# Fitting a nanobody to a bacterial DUF1844 protein

A tyrosine, offering both a flat ring and a hydrogen-bonding hydroxyl, stands out on the helical surface of our target, a bacterial DUF1844 domain-containing protein. The rest of the site mixes nonpolar and charged side chains. All structures and outcomes here come from prediction, and no affinity has been measured.

Target sequence: MQSYALSAAECTLLHQAAGMAGDRLSRHENDAGVRVMETLIAQLETQPAKVRLSELQREVLGKMLMNISYDLLQADEDGQSALAETLAERLFEDEQGETE

Starting nanobody: QVQLQESGGGLVQAGGSLRLSCAASGNLISRLAMGWYRQAPGKEREFVASISDKGSTNYADSVKGRFTISRDNAKNTVYLQMNSLKPEDTAVYYCAVSFSFIPGPGLDFDYWGQGTQVTVSS

Structure prediction before any mutation:
Amino acid sequence: MQSYALSAAECTLLHQAAGMAGDRLSRHENDAGVRVMETLIAQLETQPAKVRLSELQREVLGKMLMNISYDLLQADEDGQSALAETLAERLFEDEQGETE
Amino acid sequence: QVQLQESGGGLVQAGGSLRLSCAASGNLISRLAMGWYRQAPGKEREFVASISDKGSTNYADSVKGRFTISRDNAKNTVYLQMNSLKPEDTAVYYCAVSFSFIPGPGLDFDYWGQGTQVTVSS
């Protein structure tokens, strides 16, 4: 588990990422994963200044933030796209060795 | 914008080999799964091969033992080495990327390239 400080905008993006992850997990009938994401969504709805994420949650949410970043870039939302990408990079750090 | 550019297609005789490449542009491509699909005339697009961001590979039964997928993260490139080619391998081959985090079969591919033609003659 690792703690992350969140701005209001970052909290919103992470909430969206958790929802997208839950949707994919539901399509693959992973009920335990869906419950993990639902718990995280509930925490993020309080707009916390910090969130604790496991290594697996960081990987899952990082990939969904990349999805969000790419979708936003296609919609010409460059500022929000960059924010989602930067948040994804923060979540990908602390894997085996340095960042990729 | 994500851009996927396939290359290496062409005309080859049965029993021959080709190596397809797909160069991807975009941020953090090394964190994404990549793969290949193909579409023959009059048929639906079918899965060929995939490689996860962690290097795990999957293949359609029709190509196992003949095709090998690999990636070079320094170049943001995925490769498909196709050996022992058969006329039924004739198709347009599409590169794809996925934001999937679910291991194993059933990857959801999110962005696709324009395709490269592979034609295998008797």

Residues are numbered sequentially along each chain, without an antibody numbering scheme. That tyrosine is target Tyr70, and binder Val2, Phe99 and Tyr111 initially lie against it. From the binder's CDR3 loop, Phe101 reaches a patch around target Leu25 and Val60. CDR1 faces target Glu85, Glu89 and Phe92, while CDR2 meets target Glu59 and Lys63.

Each step edits the best binder so far, called the reference, and is judged against it.

## 1. Phe99→Met and Tyr111→Ile

With Phe99→Met and Tyr111→Ile together, the nanobody is predicted to bind far worse. In the reference, both CDR3 rings touch target Tyr70. Phe99 also meets target Met66 and Asn67, and Tyr111 hydrogen-bonds to target Asp71 and Gln74. The variant cannot be placed reliably, so its contacts are unknown, and this step alone cannot separate the edits. The starting design remains the reference.

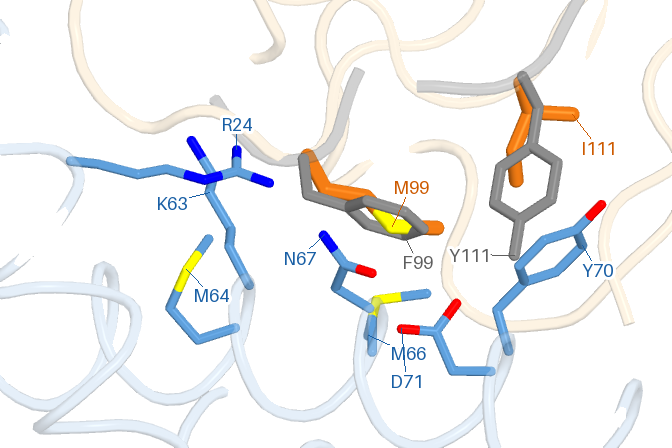
Phe99→Met and Tyr111→Ile near target Met66, Asn67, Tyr70 and Asp71, with old side chains gray, new ones orange and target residues blue. Dashes in these pictures mark polar contacts in a single prediction; the text follows the consensus of the predictions, so the two can differ.

## 2. Asn27→Val

The CDR1 edit Asn27→Val is predicted to be severely damaging and is dropped. Asn27 hydrogen-bonds to target Glu85 and, through its backbone, to target Tyr70. Valine has no polar side-chain group, and its branching may also disturb the loop. Either could matter, but there is no dependable model of this complex to check.

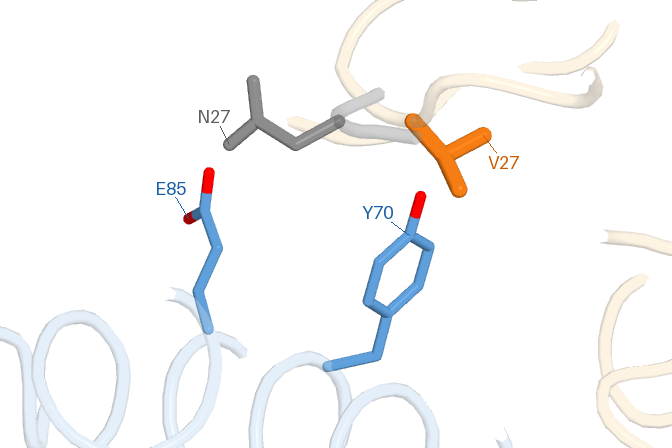
Asn27→Val beside target Tyr70 and Glu85, with the variant superimposed on the reference pose.

## 3. Ser100→Asp

Ser100→Asp leaves predicted binding about the same. This CDR3 serine only grazes target Arg24 and Lys63, whereas aspartate forms a salt bridge with Arg24 and a hydrogen bond with target His28. Meanwhile, binder Ile102 loses its packing against Arg24. That loss, and the cost of stripping water from a charge, may cancel the gains. Serine stays.

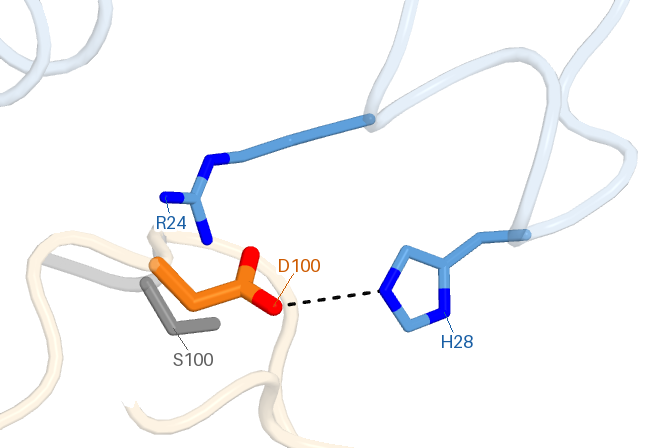
Ser100→Asp with target Arg24 and His28.

## 4. Arg31→Tyr and Tyr111→Ile

The modelled interface improves with Arg31→Tyr and Tyr111→Ile, and both edits enter the reference. In CDR1, Tyr31 keeps arginine's contact with target Phe92 and adds a hydrogen bond to target Glu93. Ile111 still rests on target Tyr70 but gives up the hydrogen bonds to target Asp71 and Gln74.

Elsewhere, binder Gln1 gains contact with target Leu73, binder Leu32 with target Met66, and binder Asp108 forms a salt bridge with target Arg24. Tyr70 loses its contacts with binder Val2 and the Asn27 backbone. A ring beside Phe92 plausibly helps, although the gain belongs to the pair.

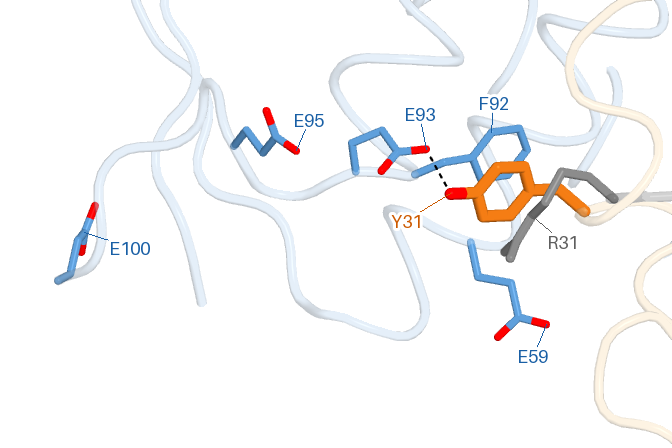
Arg31→Tyr with nearby target residues, including Phe92 and Glu93.

## 5. Phe99→Met

On its own, Phe99→Met underperforms badly in silico and is discarded. Methionine still touches target Met66 and Asn67 but no longer packs against target Tyr70. Binder Asp110 gains a hydrogen bond to Asn67, while binder Leu32 loses Met66, and binder Ile102 and Asp108 lose target Arg24. A flexible chain seems a poor substitute for a rigid ring here, which may also account for much of step 1.

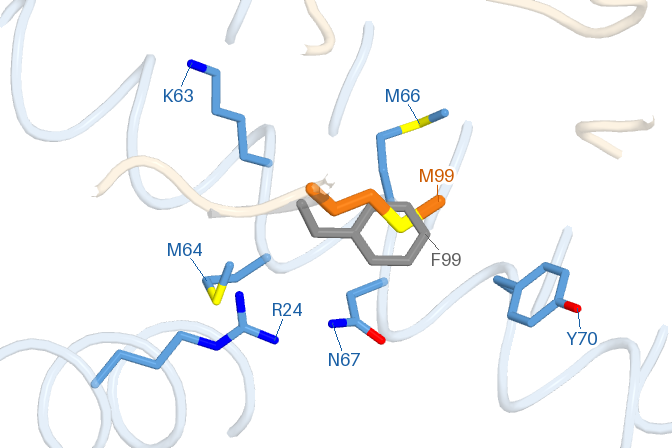
Phe99→Met among target Met66, Asn67, Tyr70 and their neighbours.

## 6. Phe101→Tyr

Phe101→Tyr is predicted to be tolerated, with no clear gain, so the reference is unchanged. Phenylalanine lies against target Ala21, Arg24, Leu25, Val60 and Met64, a largely nonpolar patch. Tyrosine instead meets target Leu56, Glu59 and Val60, perhaps shifting to accommodate its hydroxyl. Arg24 gains a hydrogen bond with binder Ser100 and loses its contacts with binder Ile102 and Asp108.

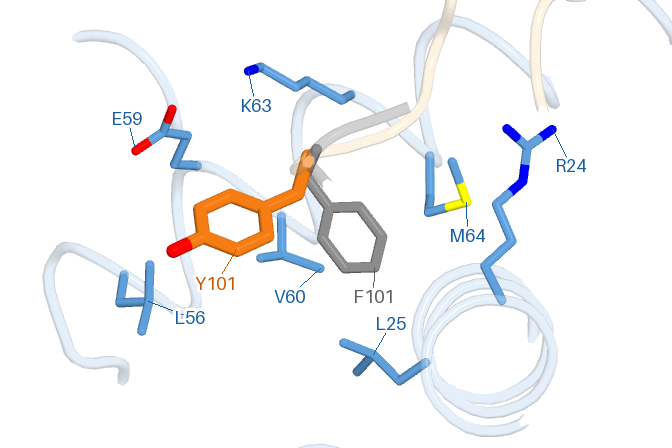
Phe101→Tyr with target Leu25, Leu56, Glu59, Val60 and Met64.

## 7. Asn27→Ser and Phe101→Ile

Combining Asn27→Ser with Phe101→Ile makes the modelled interface deteriorate sharply, and neither is kept. Ser27 hydrogen-bonds to target Glu85, where asparagine packs. Ile101 retains most of the ring's partners but exchanges target Met64 for Lys63, and binder Ile102 loses target Arg24. The smaller isoleucine may fill the patch less well, though these modest contact changes do not show which edit is responsible.

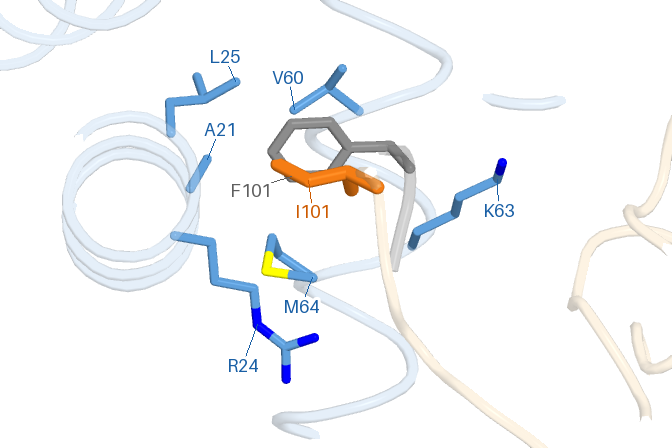
Phe101→Ile amid target Ala21, Arg24, Leu25, Val60, Lys63 and Met64.

## 8. Leu28→Arg and Leu32→Met

The variant carrying Leu28→Arg and Leu32→Met in CDR1 is predicted to bind much worse and is set aside. Leu28 nestles against target Met66, Glu89 and Phe92, and arginine trades that packing for a salt bridge with Glu89. Met32 touches Met66 just as leucine does. Further away, binder Val2 regains target Tyr70 and binder Asp108 loses target Arg24. The lost packing at position 28 is the likelier cause, but it is not isolated.

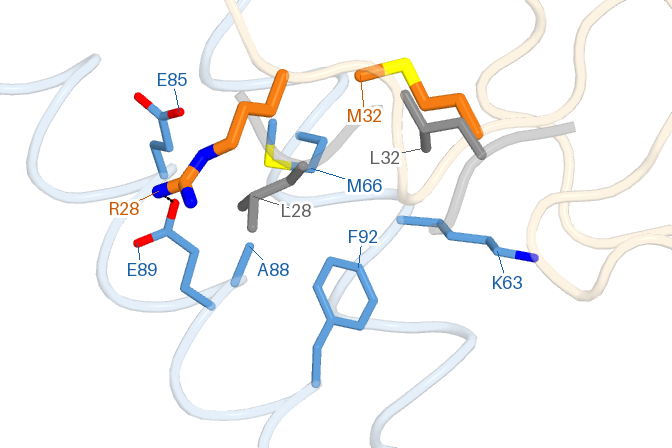
Leu28→Arg and Leu32→Met near target Met66, Glu89 and Phe92.

## 9. Tyr31→Leu and Phe99→Val

Together, Tyr31→Leu and Phe99→Val are predicted to be highly damaging. One edit removes the ring facing target Phe92 and Glu93, and the other removes the ring lying on target Met66, Asn67 and Tyr70. Smaller aliphatic side chains probably cover these surfaces poorly, but no trustworthy arrangement of the complex emerges. Both rings stay.

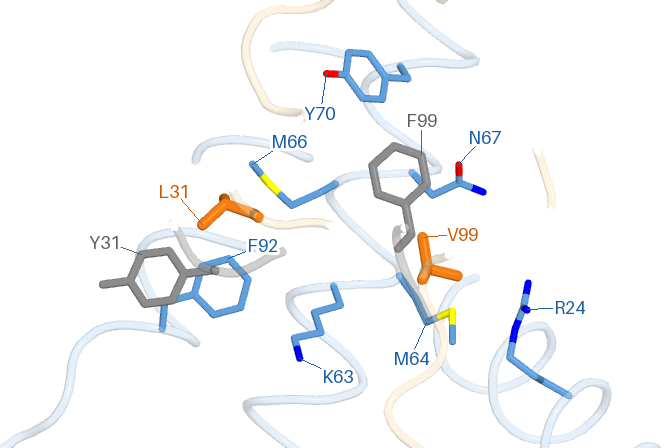
Tyr31→Leu and Phe99→Val with target Met66, Asn67, Tyr70 and Phe92.

## 10. Leu28→Asp and Phe101→Tyr

Leu28→Asp paired with Phe101→Tyr underperforms by a wide margin in silico and is rejected. The variant's position on the target is too uncertain to assign contacts. Since Phe101→Tyr alone is tolerated in this same reference, suspicion falls on Asp28. It removes leucine's nonpolar surface and would put a negative charge near target Glu89.

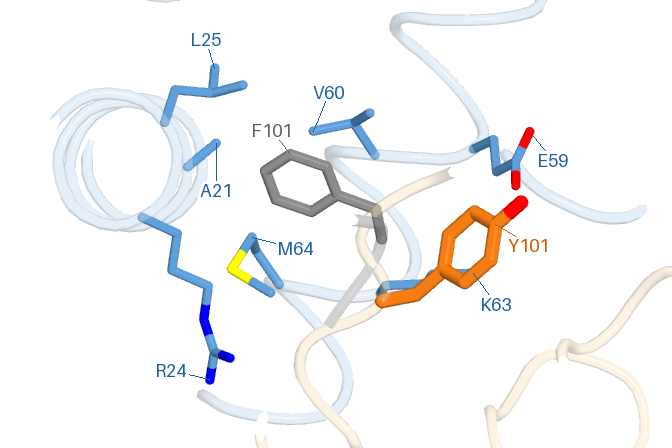
Phe101→Tyr near target Leu25, Val60 and Met64, with the variant overlaid on the reference pose.

## 11. Asp110→Gln

Asp110→Gln in CDR3 is predicted to be advantageous and becomes part of the reference. Aspartate forms a salt bridge with target Arg24, whereas glutamine only brushes target Arg24, Asn67 and Tyr70. Binder Asp108 also loses its salt bridges to target Arg24 and Arg27, and binder Ile102 comes off Arg24. The visible gain is packing between binder Tyr31 and target Glu93.

These contacts do not readily explain the improvement. Possibly a neutral side chain costs less to bring against the target than a carboxylate does.

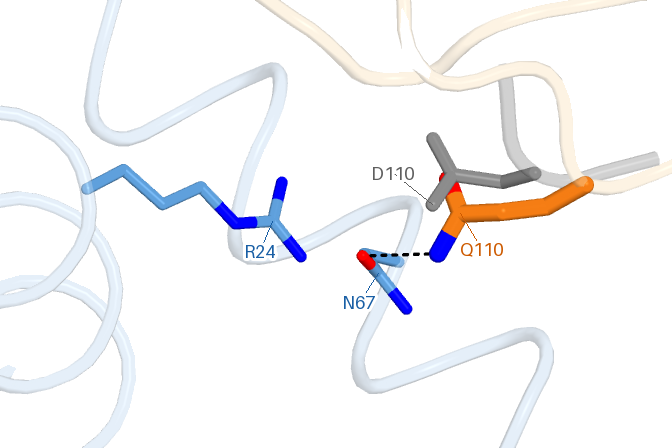
Asp110→Gln beside target Arg24 and Asn67.

## 12. Asp53→Tyr

After Asp53→Tyr in CDR2, the modelled interface deteriorates greatly, so aspartate is retained. Asp53 sits close to the like charge of target Glu59 but forms a salt bridge with target Lys63. Tyrosine packs against both, and binder Ile102 regains target Arg24. The charge pairing appears to be worth more than the added packing, or the ring may be too bulky here.

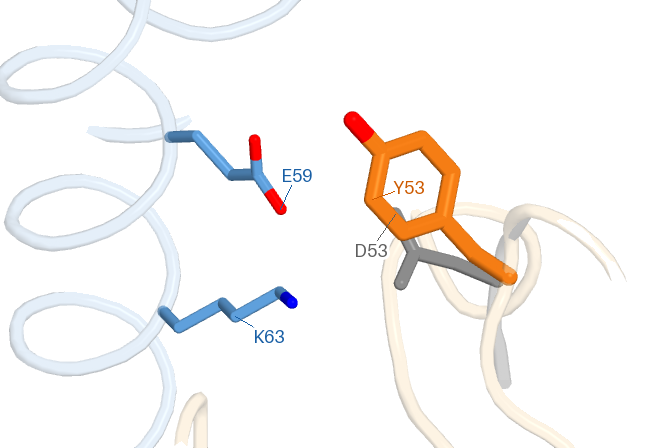
Asp53→Tyr with target Glu59 and Lys63.

## 13. Phe99→Leu

With Phe99→Leu, the design is predicted to bind far worse, and the reference stands. Leucine touches the same target residues as phenylalanine: Met66, Asn67 and Tyr70. The only contact lost is the packing of binder Tyr31 on target Glu93. Merely reaching Tyr70 is therefore not enough. Taken with methionine in step 5, this suggests that the ring's broad, flat shape matters.

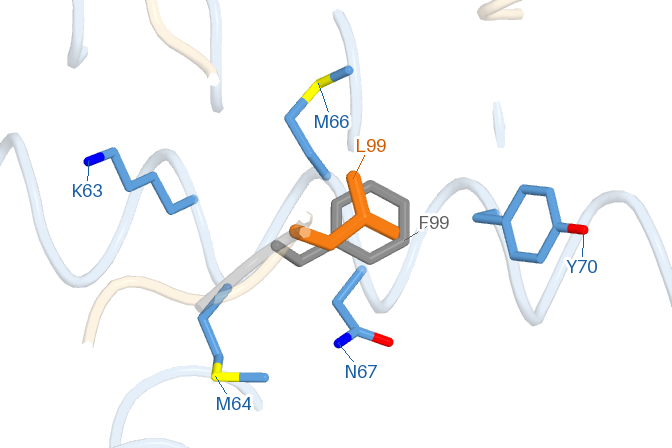
Phe99→Leu against target Met66, Asn67 and Tyr70.

## 14. Asn27→Gly and Phe101→Ile

The pair Asn27→Gly and Phe101→Ile is predicted to be very damaging and is not carried forward. Gly27 hardly reaches target Glu85, and Ile101 swaps target Arg24 for Lys63. The unedited binder Leu28 also loses its packing on target Met66, Glu89 and Phe92, hinting that glycine loosens CDR1. As in step 7, the effects of the two positions cannot be separated.

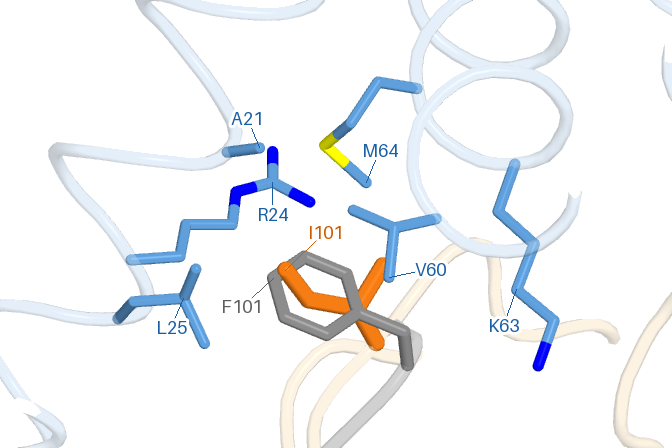
Phe101→Ile with target Ala21, Leu25, Val60, Lys63 and Met64.

## 15. Tyr31→Leu

Tyr31→Leu alone strongly underperforms in silico. Leucine keeps the contact with target Phe92 but loses target Glu93. Binder Asn27 gains a hydrogen bond to target Glu89, while binder Lys54 comes close to the like charge of target Lys63. Tyrosine stays, and its advantage probably lies in spanning both an aromatic and an acidic neighbour.

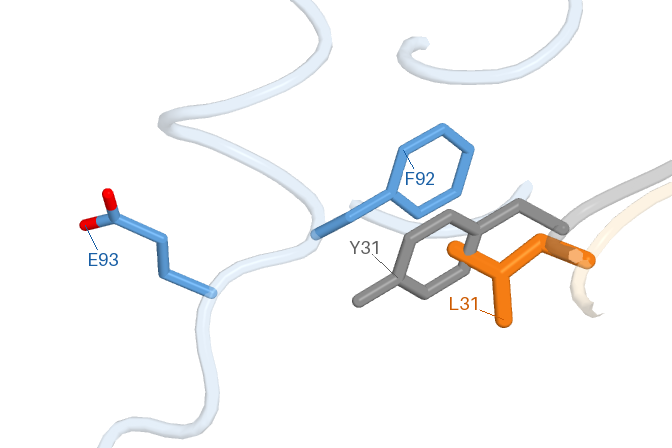
Tyr31→Leu facing target Phe92 and Glu93.

## 16. Phe101→Tyr

Applied to the reference that now carries Gln110, Phe101→Tyr gives a design predicted to bind worse, and it is dropped. Tyrosine holds on to target Leu25 and Val60 but loses Ala21, Arg24 and Met64, without the alternative contacts seen in step 6. The hydroxyl seems to displace the ring in both cases, at a cost that depends on the surrounding design.

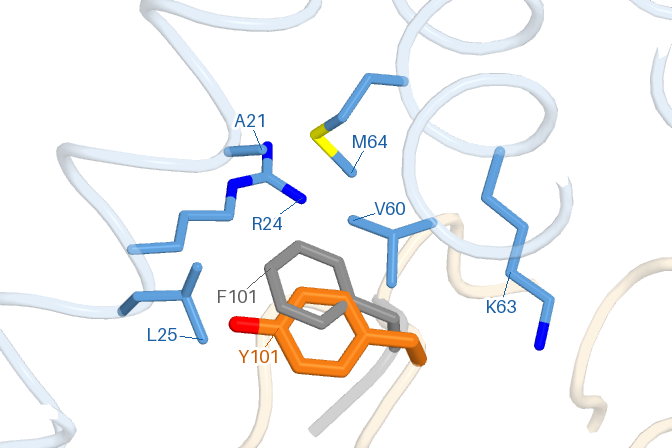
Phe101→Tyr among target Ala21, Arg24, Leu25, Val60 and Met64.

## 17. Phe99→Leu and Gln110→Lys

The modelled interface deteriorates severely with Phe99→Leu and Gln110→Lys, and neither is adopted. Unlike the lightly engaged glutamine, Lys110 hydrogen-bonds to target Asn67, lies against target Tyr70 and forms a salt bridge with target Asp71. Leu99 keeps target Met66 and Asn67, adding a backbone hydrogen bond to the latter, but loses Tyr70. Lysine's contacts apparently cannot make up for the missing ring, and its own effect remains unknown.

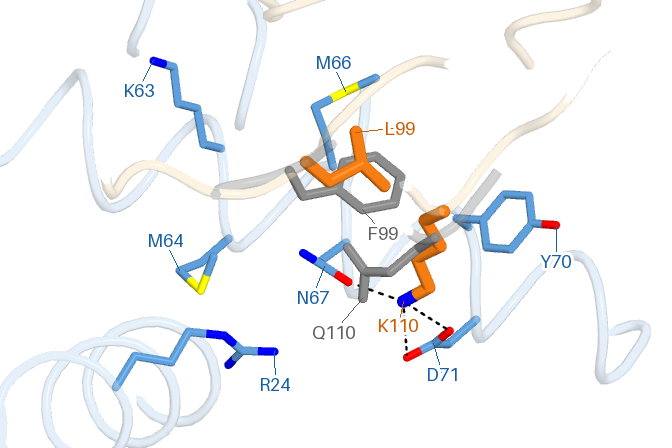
Phe99→Leu and Gln110→Lys near target Met66, Asn67, Tyr70 and Asp71.

## 18. Lys54→Asn

Lys54→Asn is predicted to be roughly neutral, so the reference keeps lysine. Although this CDR2 residue forms a salt bridge with target Glu59 in the starting design, it only skims Glu59 in the current reference. Asparagine makes no persistent target contact, and there is presumably little left to lose.

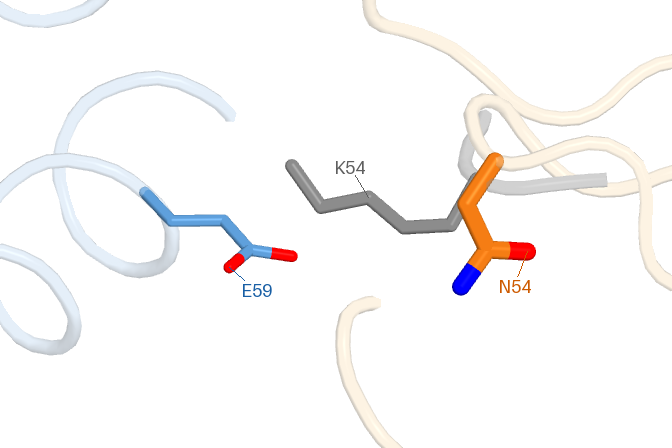
Lys54→Asn beside target Glu59.

## 19. Leu28→Arg and Tyr31→Phe

Leu28→Arg with Tyr31→Phe yields a nanobody predicted to bind much worse, leaving the reference in place. Leu28 contacts target Met66, Ala88, Glu89 and Phe92, whereas Arg28 finds no stable partner. Phe31 retains Phe92 but loses target Glu93, consistent with a role for tyrosine's hydroxyl. Either loss could contribute.

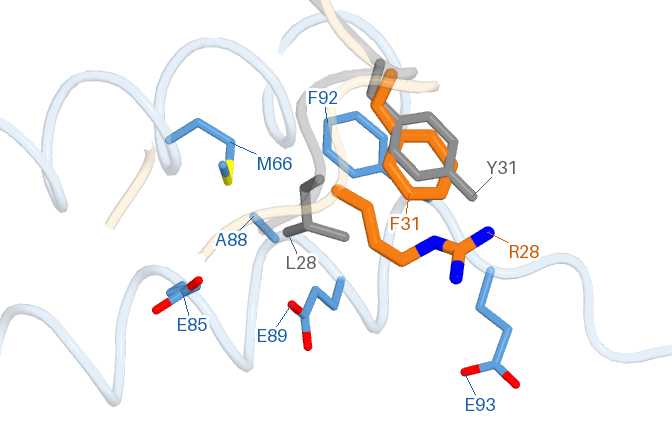
Leu28→Arg and Tyr31→Phe with target Met66, Ala88, Glu89, Phe92 and Glu93.

## The final design

The best design is the reference from step 11, carrying Arg31→Tyr, Asp110→Gln and Tyr111→Ile. It is predicted to bind far better than the starting nanobody, and its interface is modelled with confidence.

Final sequence: QVQLQESGGGLVQAGGSLRLSCAASGNLISYLAMGWYRQAPGKEREFVASISDKGSTNYADSVKGRFTISRDNAKNTVYLQMNSLKPEDTAVYYCAVSFSFIPGPGLDFQIWGQGTQVTVSS

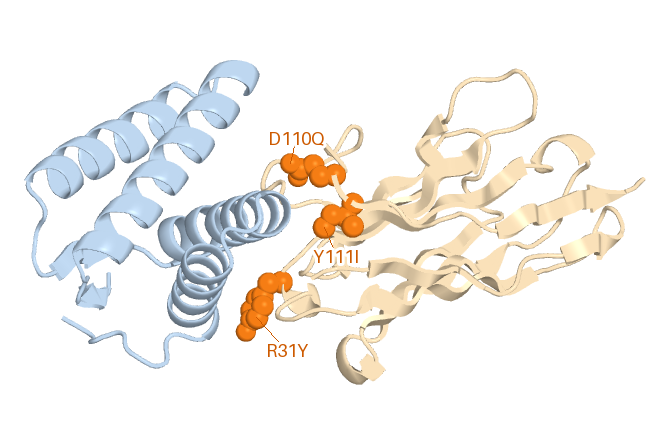
The whole final complex, with the target pale blue, the binder pale orange and the side chains that differ from the start as orange spheres.

## What this target wants from a binder

The predictions favor well-fitted rings and nonpolar packing across the target's helices. The clearest preferences are for binder Phe99 against target Met66, Asn67 and Tyr70, and for binder Tyr31 across target Phe92 and Glu93. The aliphatic replacements tried at these positions all fare poorly. Phenylalanine also suits binder position 101, on the patch around target Leu25, Val60 and Met64, where tyrosine is neutral at best and isoleucine appears only in unfavorable pairs.

In CDR1, the models favor keeping Asn27 by target Glu85 and a nonpolar Leu28 by target Met66 and Phe92. Charge at position 28 looks worth avoiding, though that evidence comes only from paired edits.

Elsewhere, the predicted value of charge depends on its place. Binder Asp53, paired with target Lys63, is strongly preferred to tyrosine, yet neutral glutamine is preferred to a salt-bridging aspartate at binder position 110. Binder positions 54, 100 and 111 show some latitude. Above all, the predictions argue against giving up the packing at binder positions 28, 31, 99 and 101, even when new hydrogen bonds or salt bridges appear in exchange.